# Substitutions in a minibinder against a Treponema CAP domain

The site on this CAP domain-containing protein from Treponema mixes nonpolar side chains with lysines, asparagines and an exposed strand edge. A binder must cover the nonpolar surface while satisfying the polar groups and charges around it.

Target sequence: MEQKLADEASAPTNGFYNCGAYDKKIFDAIYKYRKQKGLASIMCWDWDLYEICKTHSKKMANKKQIFNINVKKISDGYEFVAQNVAFSKIMTMDDAAVDEIVNLWASNSRTRKNLENPDVNWFAVSSVNKSGANNVSDGCYYTLILAKK

Starting minibinder, 71 residues: MVVIEEEEDGVNRVAVIRLGPDGEPTSLMIQPIDDDDDVDEEDDPELRALFRRVLARAEALFERLLAERQQ

This is the structural model for those sequences.
Amino acid sequence: MEQKLADEASAPTNGFYNCGAYDKKIFDAIYKYRKQKGLASIMCWDWDLYEICKTHSKKMANKKQIFNINVKKISDGYEFVAQNVAFSKIMTMDDAAVDEIVNLWASNSRTRKNLENPDVNWFAVSSVNKSGANNVSDGCYYTLILAKK
Amino acid sequence: MVVIEEEEDGVNRVAVIRLGPDGEPTSLMIQPIDDDDDVDEEDDPELRALFRRVLARAEALFERLLAERQQ
Repeated sequence: MEQKLADEASAPTNGFYNCGAYDKKIFDAIYKYRKQKGLASIMCWDWDLYEICKTHSKKMANKKQIFNINVKKISDGYEFVAQNVAFSKIMTMDDAAVDEIVNLWASNSRTRKNLENPDVNWFAVSSVNKSGANNVSDGCYYTLILAKK
Repeated sequence: MVVIEEEEDGVNRVAVIRLGPDGEPTSLMIQPIDDDDDVDEEDDPELRALFRRVLARAEALFERLLAERQQ
């Protein structure tokens, strides 16, 4: 049983039910990124958004394609919703892979705007590795959702 | 880093290849950069073709960069 993450989530979310360990590492890296940018240190894991992220990442992986979520289908109960999605050939799900996905989102002004949005405090991210018989589009599929309640 | 962009009908996909200290390619990632996220896109064959095209171009470049560093 790994050590529980104690102070950055608003609910008992870490390492327990259905939260992948790699997804937690991505959440922690985004927290560190935002802290280094001088943003508010409160970053709450949202279990409802996580289920949406998991469903979407699985959908992208199964279709071997990347596409955005229709935010109108998840905006009920949130004042604002933003998203970043991605595909990566890196499937190792380790600290280096976490650095690469955060660097990707920081490298483009649109996806960086979402990472640095000062008005969102509710977050979830899900990653799905997909390997297929023909190896075309084998990789890791990511969905990050950020929201203001 | 090396950036490859494919666009069709206002929809963009961007591939990023990152390079290590010796210029060897170390990662290949793809993300959408369009602003249209209030429609359902999951069954659009043109978006699938766009993704496959940008991925193929990025993979070819990745392999070329790798071969140049392993001479």

All structures, and all judgments of whether binding rises, falls or holds, are computed rather than measured. Each step makes substitutions in the template, the best binder so far, and is compared with it. The starting binder lays its third strand along the target, followed by an acidic loop and a helix.

## D38K+L55K

Binder loop residue D38 rests against target K72, and helix residue L55 against target F87 and S137. The pair is predicted to make the binder bind about as before, and the template stays. K38 only grazes target N68, while K55 still meets F87 but brings its charge near target K89. Lysine's hydrocarbon stem may stand in for leucine.

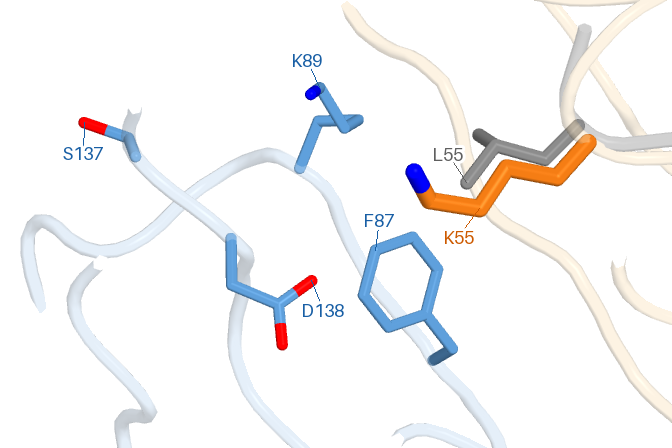
L55K near target F87, K89 and S137, with the old side chain gray, the new one orange and target residues blue. Here and below, any dashes link polar atoms that lie close in one sampled model; the discussion ignores those that don't recur across predictions.

## N12Q

N12, in the binder's second strand, has no stable contact with the target. Carrying N12Q, the binder is essentially unchanged in predicted binding, and the template is kept. Q12 forms no lasting contact either, so the added methylene probably has nothing to act on.

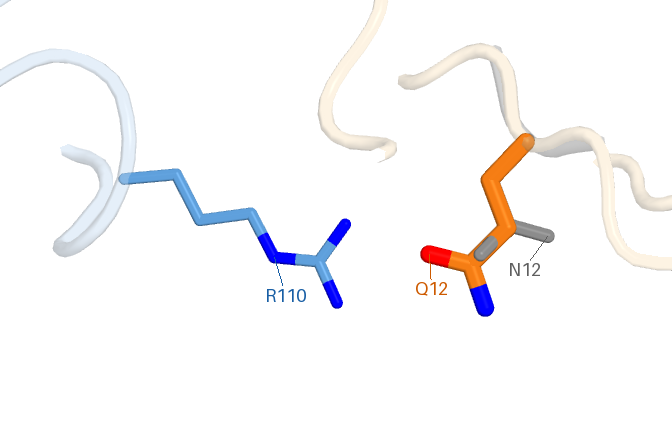
N12Q with target R110.

## V39S+E42R

In the binder loop, V39 grazes target N70, while E42 lies against target K59, K63 and F67 and forms a salt bridge with K59. The predicted effect on binding is no real change, so neither substitution is adopted. S39 contacts target I69 and N70, and R42 has no steady partner. The salt bridge appears dispensable here, unless the serine compensates.

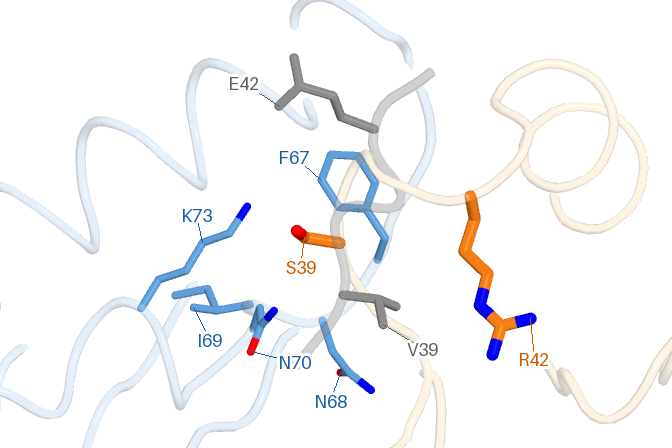
V39S+E42R near target F67, I69 and N70, with the old binder overlaid on the new pose.

## R18E+D40E

Binder strand residue R18 forms a salt bridge with target E100 and touches N103. Loop residue D40 hydrogen-bonds to target N70 and pairs with K73. Versus the template, the variant is predicted to bind far worse and is dropped. E18 puts a negative charge beside E100, and E40 exchanges its polar partners for target F67. Repulsion and lost salt bridges are plausible causes, though neither substitution is isolated.

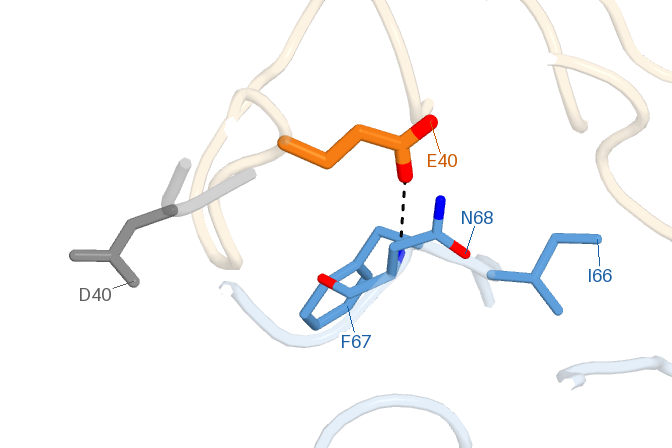
D40E near target I66, F67 and N68, with the old binder overlaid on the new pose.

## R13F

R13, in the binder's second strand, leans on target I66 and hydrogen-bonds to its backbone. R13F makes the binder bind worse in the model and is not retained. F13 still touches I66, but its ring cannot donate the hydrogen bond. That may contribute, as may contacts lost elsewhere, including binder F51 with target K64.

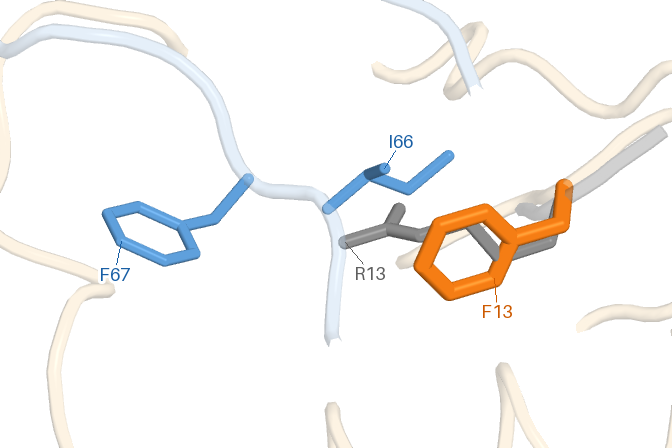
R13F beside target I66 and F67.

## I30S+E42D

I30, in the binder's third strand, sits against target I66 and F87 and pairs with the F87 backbone. E42 holds its salt bridge to target K59. With both substitutions, the binder is greatly impaired in predicted binding, and the template stands. The pose changes: S30 retains only I66, and D42 hydrogen-bonds to target N70. Since position 42 has already tolerated arginine, the missing nonpolar bulk at 30 is the likelier cause.

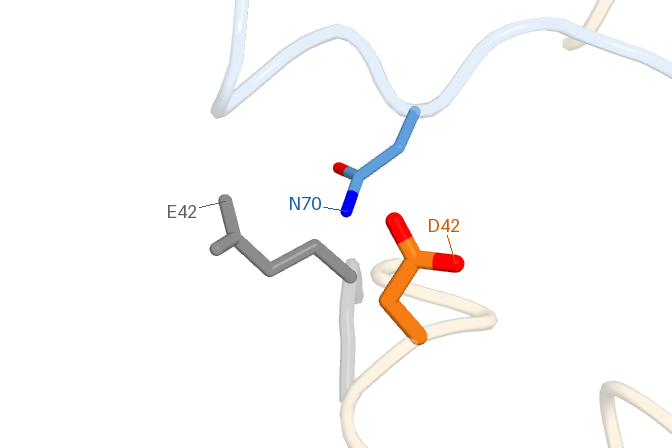
E42D with target N70, the old binder overlaid on the new pose.

## R13K+E42Q

Binder R13 contacts the side chain and backbone of target I66, and E42 lies by target K59, K63 and F67. The computed result is a loss of binding, and the pair is set aside. K13 touches I66 without the hydrogen bond, and Q42 merely brushes K63. Lysine preserves the charge, so arginine's reach or shape may matter, although E42Q could share the blame.

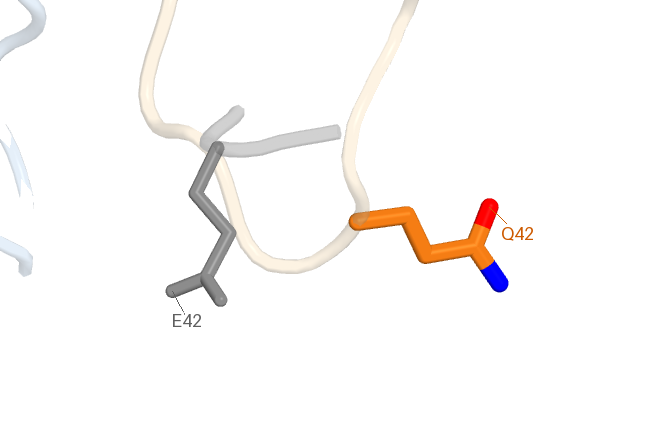
E42Q, with the old binder overlaid on the new pose and no target residue near enough to draw.

## P32H+E59R

P32, at the start of the binder loop, touches target V85, and its backbone hydrogen-bonds to target R110. Helix residue E59 forms a salt bridge with target K89. Against the template, this variant is expected to bind worse and is discarded. H32 reaches target I66, F67, N68 and V85, while R59 touches target V136 and places like charge near K89. The broader contact may fail to offset the reversed charge or the loss of proline's rigidity.

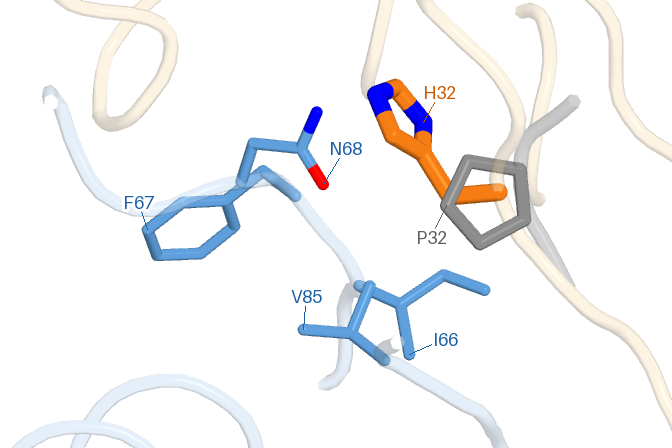
P32H among target I66, F67, N68 and V85.

## R48Y

Binder helix residue R48 lies against target Q65 and hydrogen-bonds to the backbone of target K63. R48Y leaves predicted binding about the same and is not carried forward. Y48 keeps the Q65 contact without the hydrogen bond, suggesting that this bond contributes little.

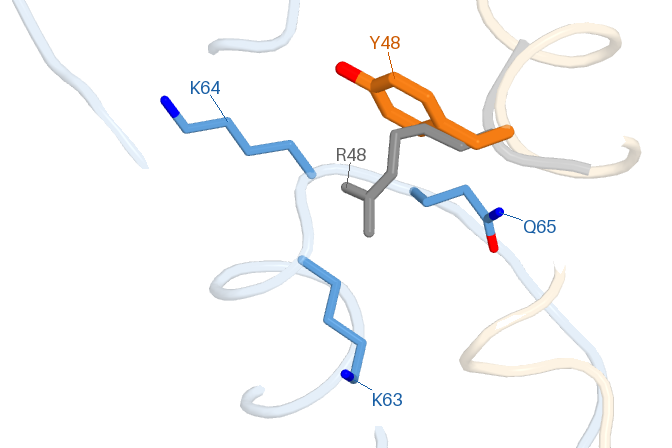
R48Y beside target K63, K64 and Q65.

## L47V

L47, in the binder helix, makes only a glancing contact with target Q65. Carrying L47V, the binder is improved in predicted binding and becomes the template. V47 lightly touches target Q65, I66 and F67. Binder Q31 gains target T111 and P32 gains target N68, while R13 loses its hydrogen bond, which is evidently not essential. The smaller side chain may let the interface settle differently, but the contacts give no clear explanation.

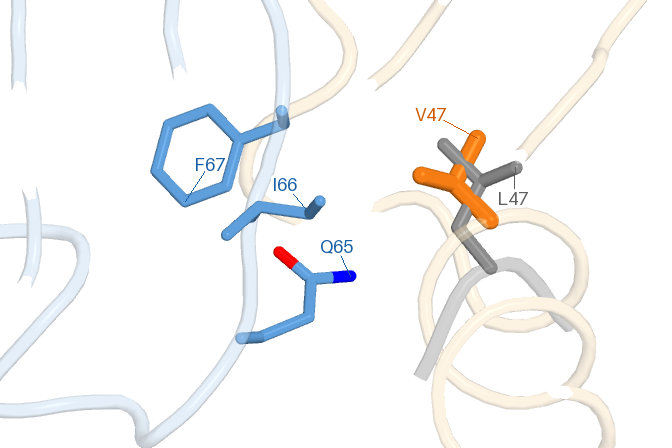
L47V near target Q65, I66 and F67.

## M29V+E42F

M29, in the binder's third strand, nestles among target S88, E100, I101 and L104. E42 now forms salt bridges with target K59 and K63. The prediction is a large loss of binding, so the template is unchanged. The variant cannot be placed reliably on the target. Valine is probably too short to fill methionine's space, though phenylalanine at a lysine-rich patch may also hurt.

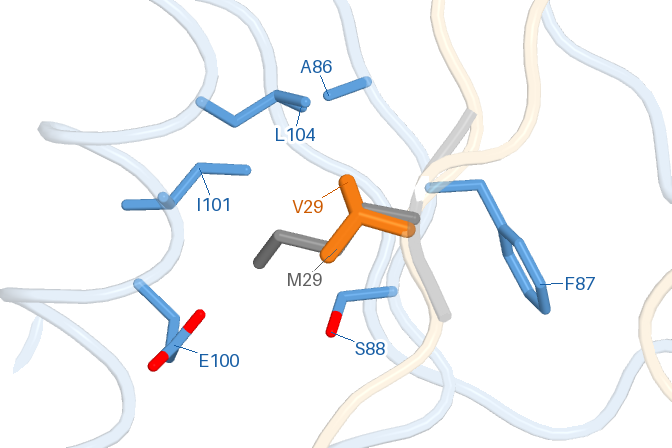
M29V with target S88, E100, I101 and L104.

## F51V

Binder helix residue F51 presses against target Q65, I66 and F87. Versus the template, F51V is predicted to bind far worse and is rejected. V51 makes no stable target contact, and binder R13 loses target I66. Valine is nonpolar but apparently lacks the reach to span from the helix to this patch.

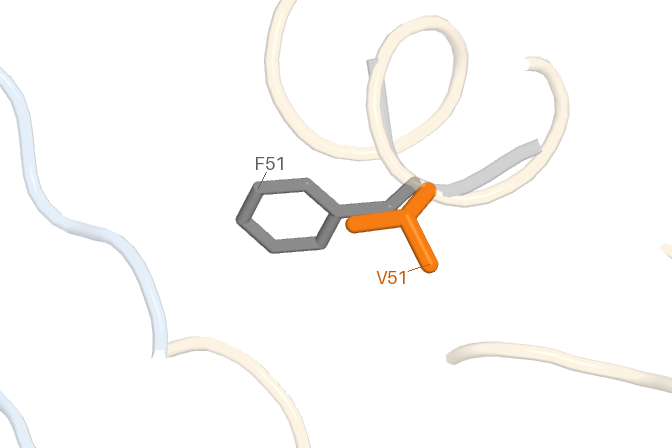
F51V, with the old binder overlaid on the new pose and no target residue near enough to draw.

## D43I+F51E

Binder loop residue D43 forms a salt bridge with target K63, and F51 covers target Q65, I66 and F87. Together the substitutions make the binder bind worse in the model, and they are dropped. In a different pose, I43 touches target N70 and E51 hydrogen-bonds to target N68. A carboxylate likely suits the I66 and F87 patch poorly, but the lost salt bridge may also count.

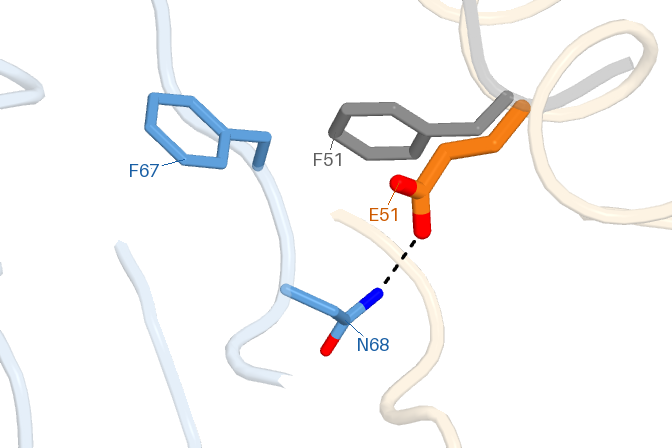
F51E near target F67 and N68, with the old binder overlaid on the new pose.

## V39K+E41Y

In the binder loop, V39 brushes target N70 and E41 hydrogen-bonds to the backbone of target N68. With this pair, the binder is improved in predicted binding and becomes the template, keeping L47V. K39 still only skims N70, whereas Y41 lies against target F67. Binder D34 gains a salt bridge with target R110, and R13 recovers its hydrogen bond. Aromatic packing is a plausible reason, although the substitutions are not tested separately.

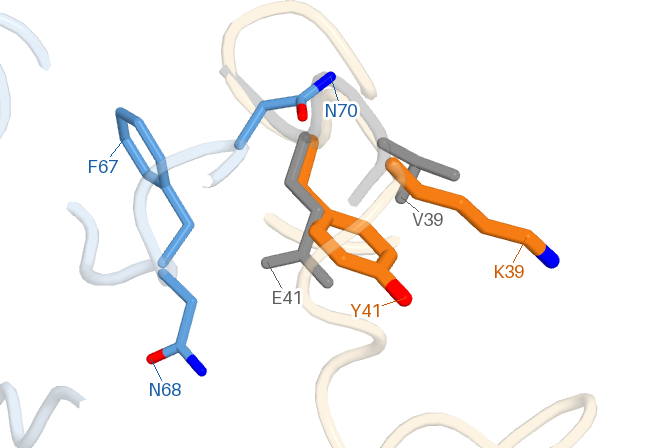
V39K+E41Y near target F67, N68 and N70.

## L28E

L28, in the binder's third strand, pairs with target K89 through the backbone and also rests against it. The computed outcome is a large loss of binding, and the template is kept. No reliable pose emerges, despite the prospect of pairing glutamate with lysine. Losing leucine may unsettle the strand, or nearby target D99 and E100 may repel the new charge.

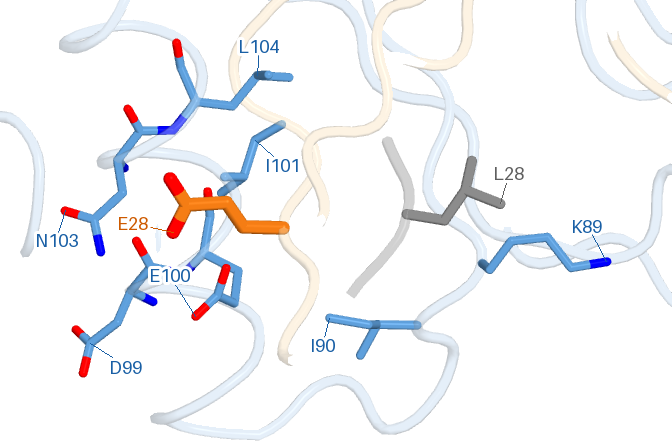
L28E overlaid on the earlier design's pose, near target K89, D99 and E100.

## I30T+D37N

Binder I30 contacts target I66 and F87 and pairs with the F87 backbone. Loop residue D37 hydrogen-bonds to target N68 and Q83 and pairs with the backbone of target V71. Relative to the template, the variant is predicted to bind far worse and is discarded. T30 keeps only I66, and N37 touches V71 without those hydrogen bonds. As with serine, a small polar residue at 30 gives up F87, a likely cost that cannot be separated from D37N.

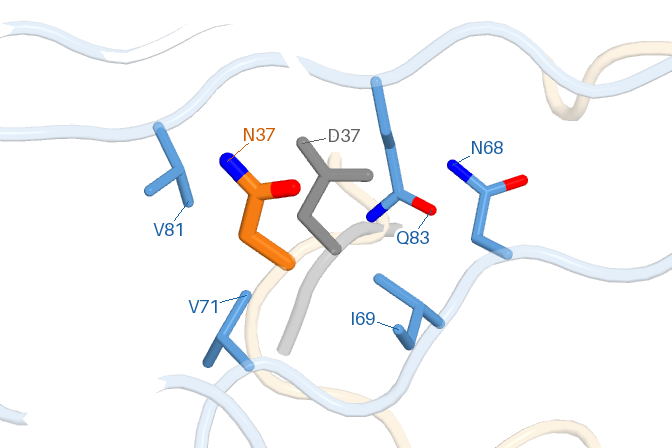
D37N among target N68, V71 and Q83.

## R13Y+F51W

Binder R13 hydrogen-bonds to the backbone of target I66, and F51 touches target K64, Q65, I66 and F87. The pair makes predicted binding far worse and is not adopted. Y13 has no steady contact. W51 retains Q65, I66 and F87 and hydrogen-bonds to the K64 backbone, but binder Y41 loses target F67. The larger ring may displace its neighbours, adding to any cost of replacing arginine.

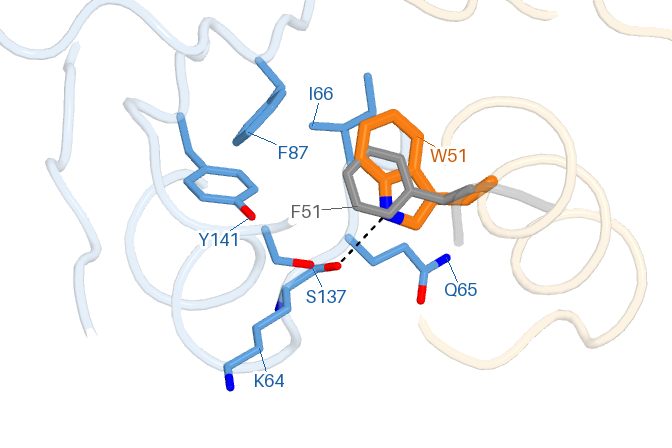
F51W among target K64, Q65, I66 and F87.

## F51M

Binder F51 again starts against target K64, Q65, I66 and F87. Carrying F51M, the binder is about unchanged in predicted binding, so the template keeps phenylalanine. M51 preserves the contacts with Q65, I66 and F87. Read alongside valine, this suggests that nonpolar reach matters more than aromaticity.

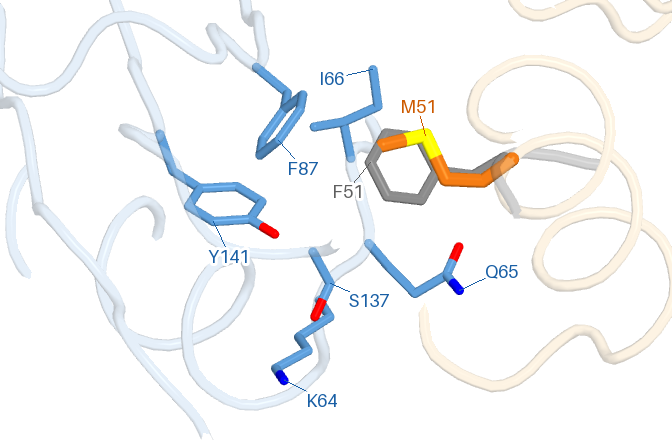
F51M among target K64, Q65, I66 and F87.

## R13Y+I30V

Binder R13 and I30 both touch target I66, with R13 bonding to its backbone and I30 also contacting target F87. The predicted result is a loss of binding, and the template stands. Y13 hydrogen-bonds to target Q65 and the I66 backbone. V30 keeps the strand pairing but no longer packs against F87. That lost packing may be responsible, or tyrosine may replace arginine poorly even with the hydrogen bond intact.

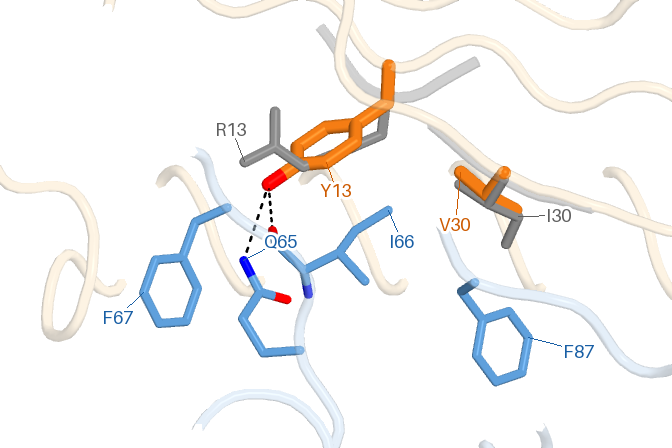
R13Y+I30V near target Q65, I66 and F87.

## The final design

The best design carries V39K+E41Y+L47V. It is predicted to bind better than the starting binder, with a confidently modelled interface.

Final sequence: MVVIEEEEDGVNRVAVIRLGPDGEPTSLMIQPIDDDDDKDYEDDPEVRALFRRVLARAEALFERLLAERQQ

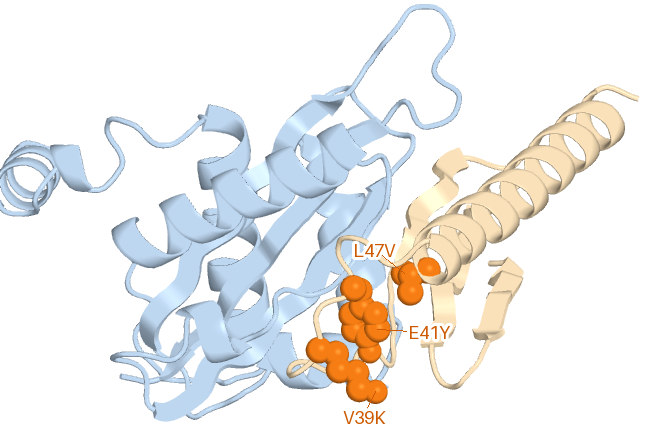
The final complex, with the target pale blue, the binder pale orange and side chains that differ from the start as orange spheres.

## What the target asks of a binder

The predictions favor a binder strand paired with the backbone of target F87 and K89, carrying leucine at 28, methionine at 29 toward target I101 and L104, and isoleucine at 30 against target I66 and F87. Binder position 51 covers the same I66 and F87 patch and needs a long nonpolar side chain, either phenylalanine or methionine. The clearest evidence comes from single substitutions at 28 and 51, while 29 and 30 are tested only in pairs.

Around this core, the predictions favor arginine at binder position 13, valine at 47, and tyrosine at 41 together with lysine at 39. They also lean toward keeping binder R18 opposite target E100, E59 opposite target K89, and D37 and D40 in the loop, though each is changed only with a partner. Binder positions 12, 38, 42, 48 and 55 accept at least some change. The changes to avoid are shorter or polar side chains in the core, glutamate at 28 and, less certainly, tryptophan at 51 or a negative charge facing target E100.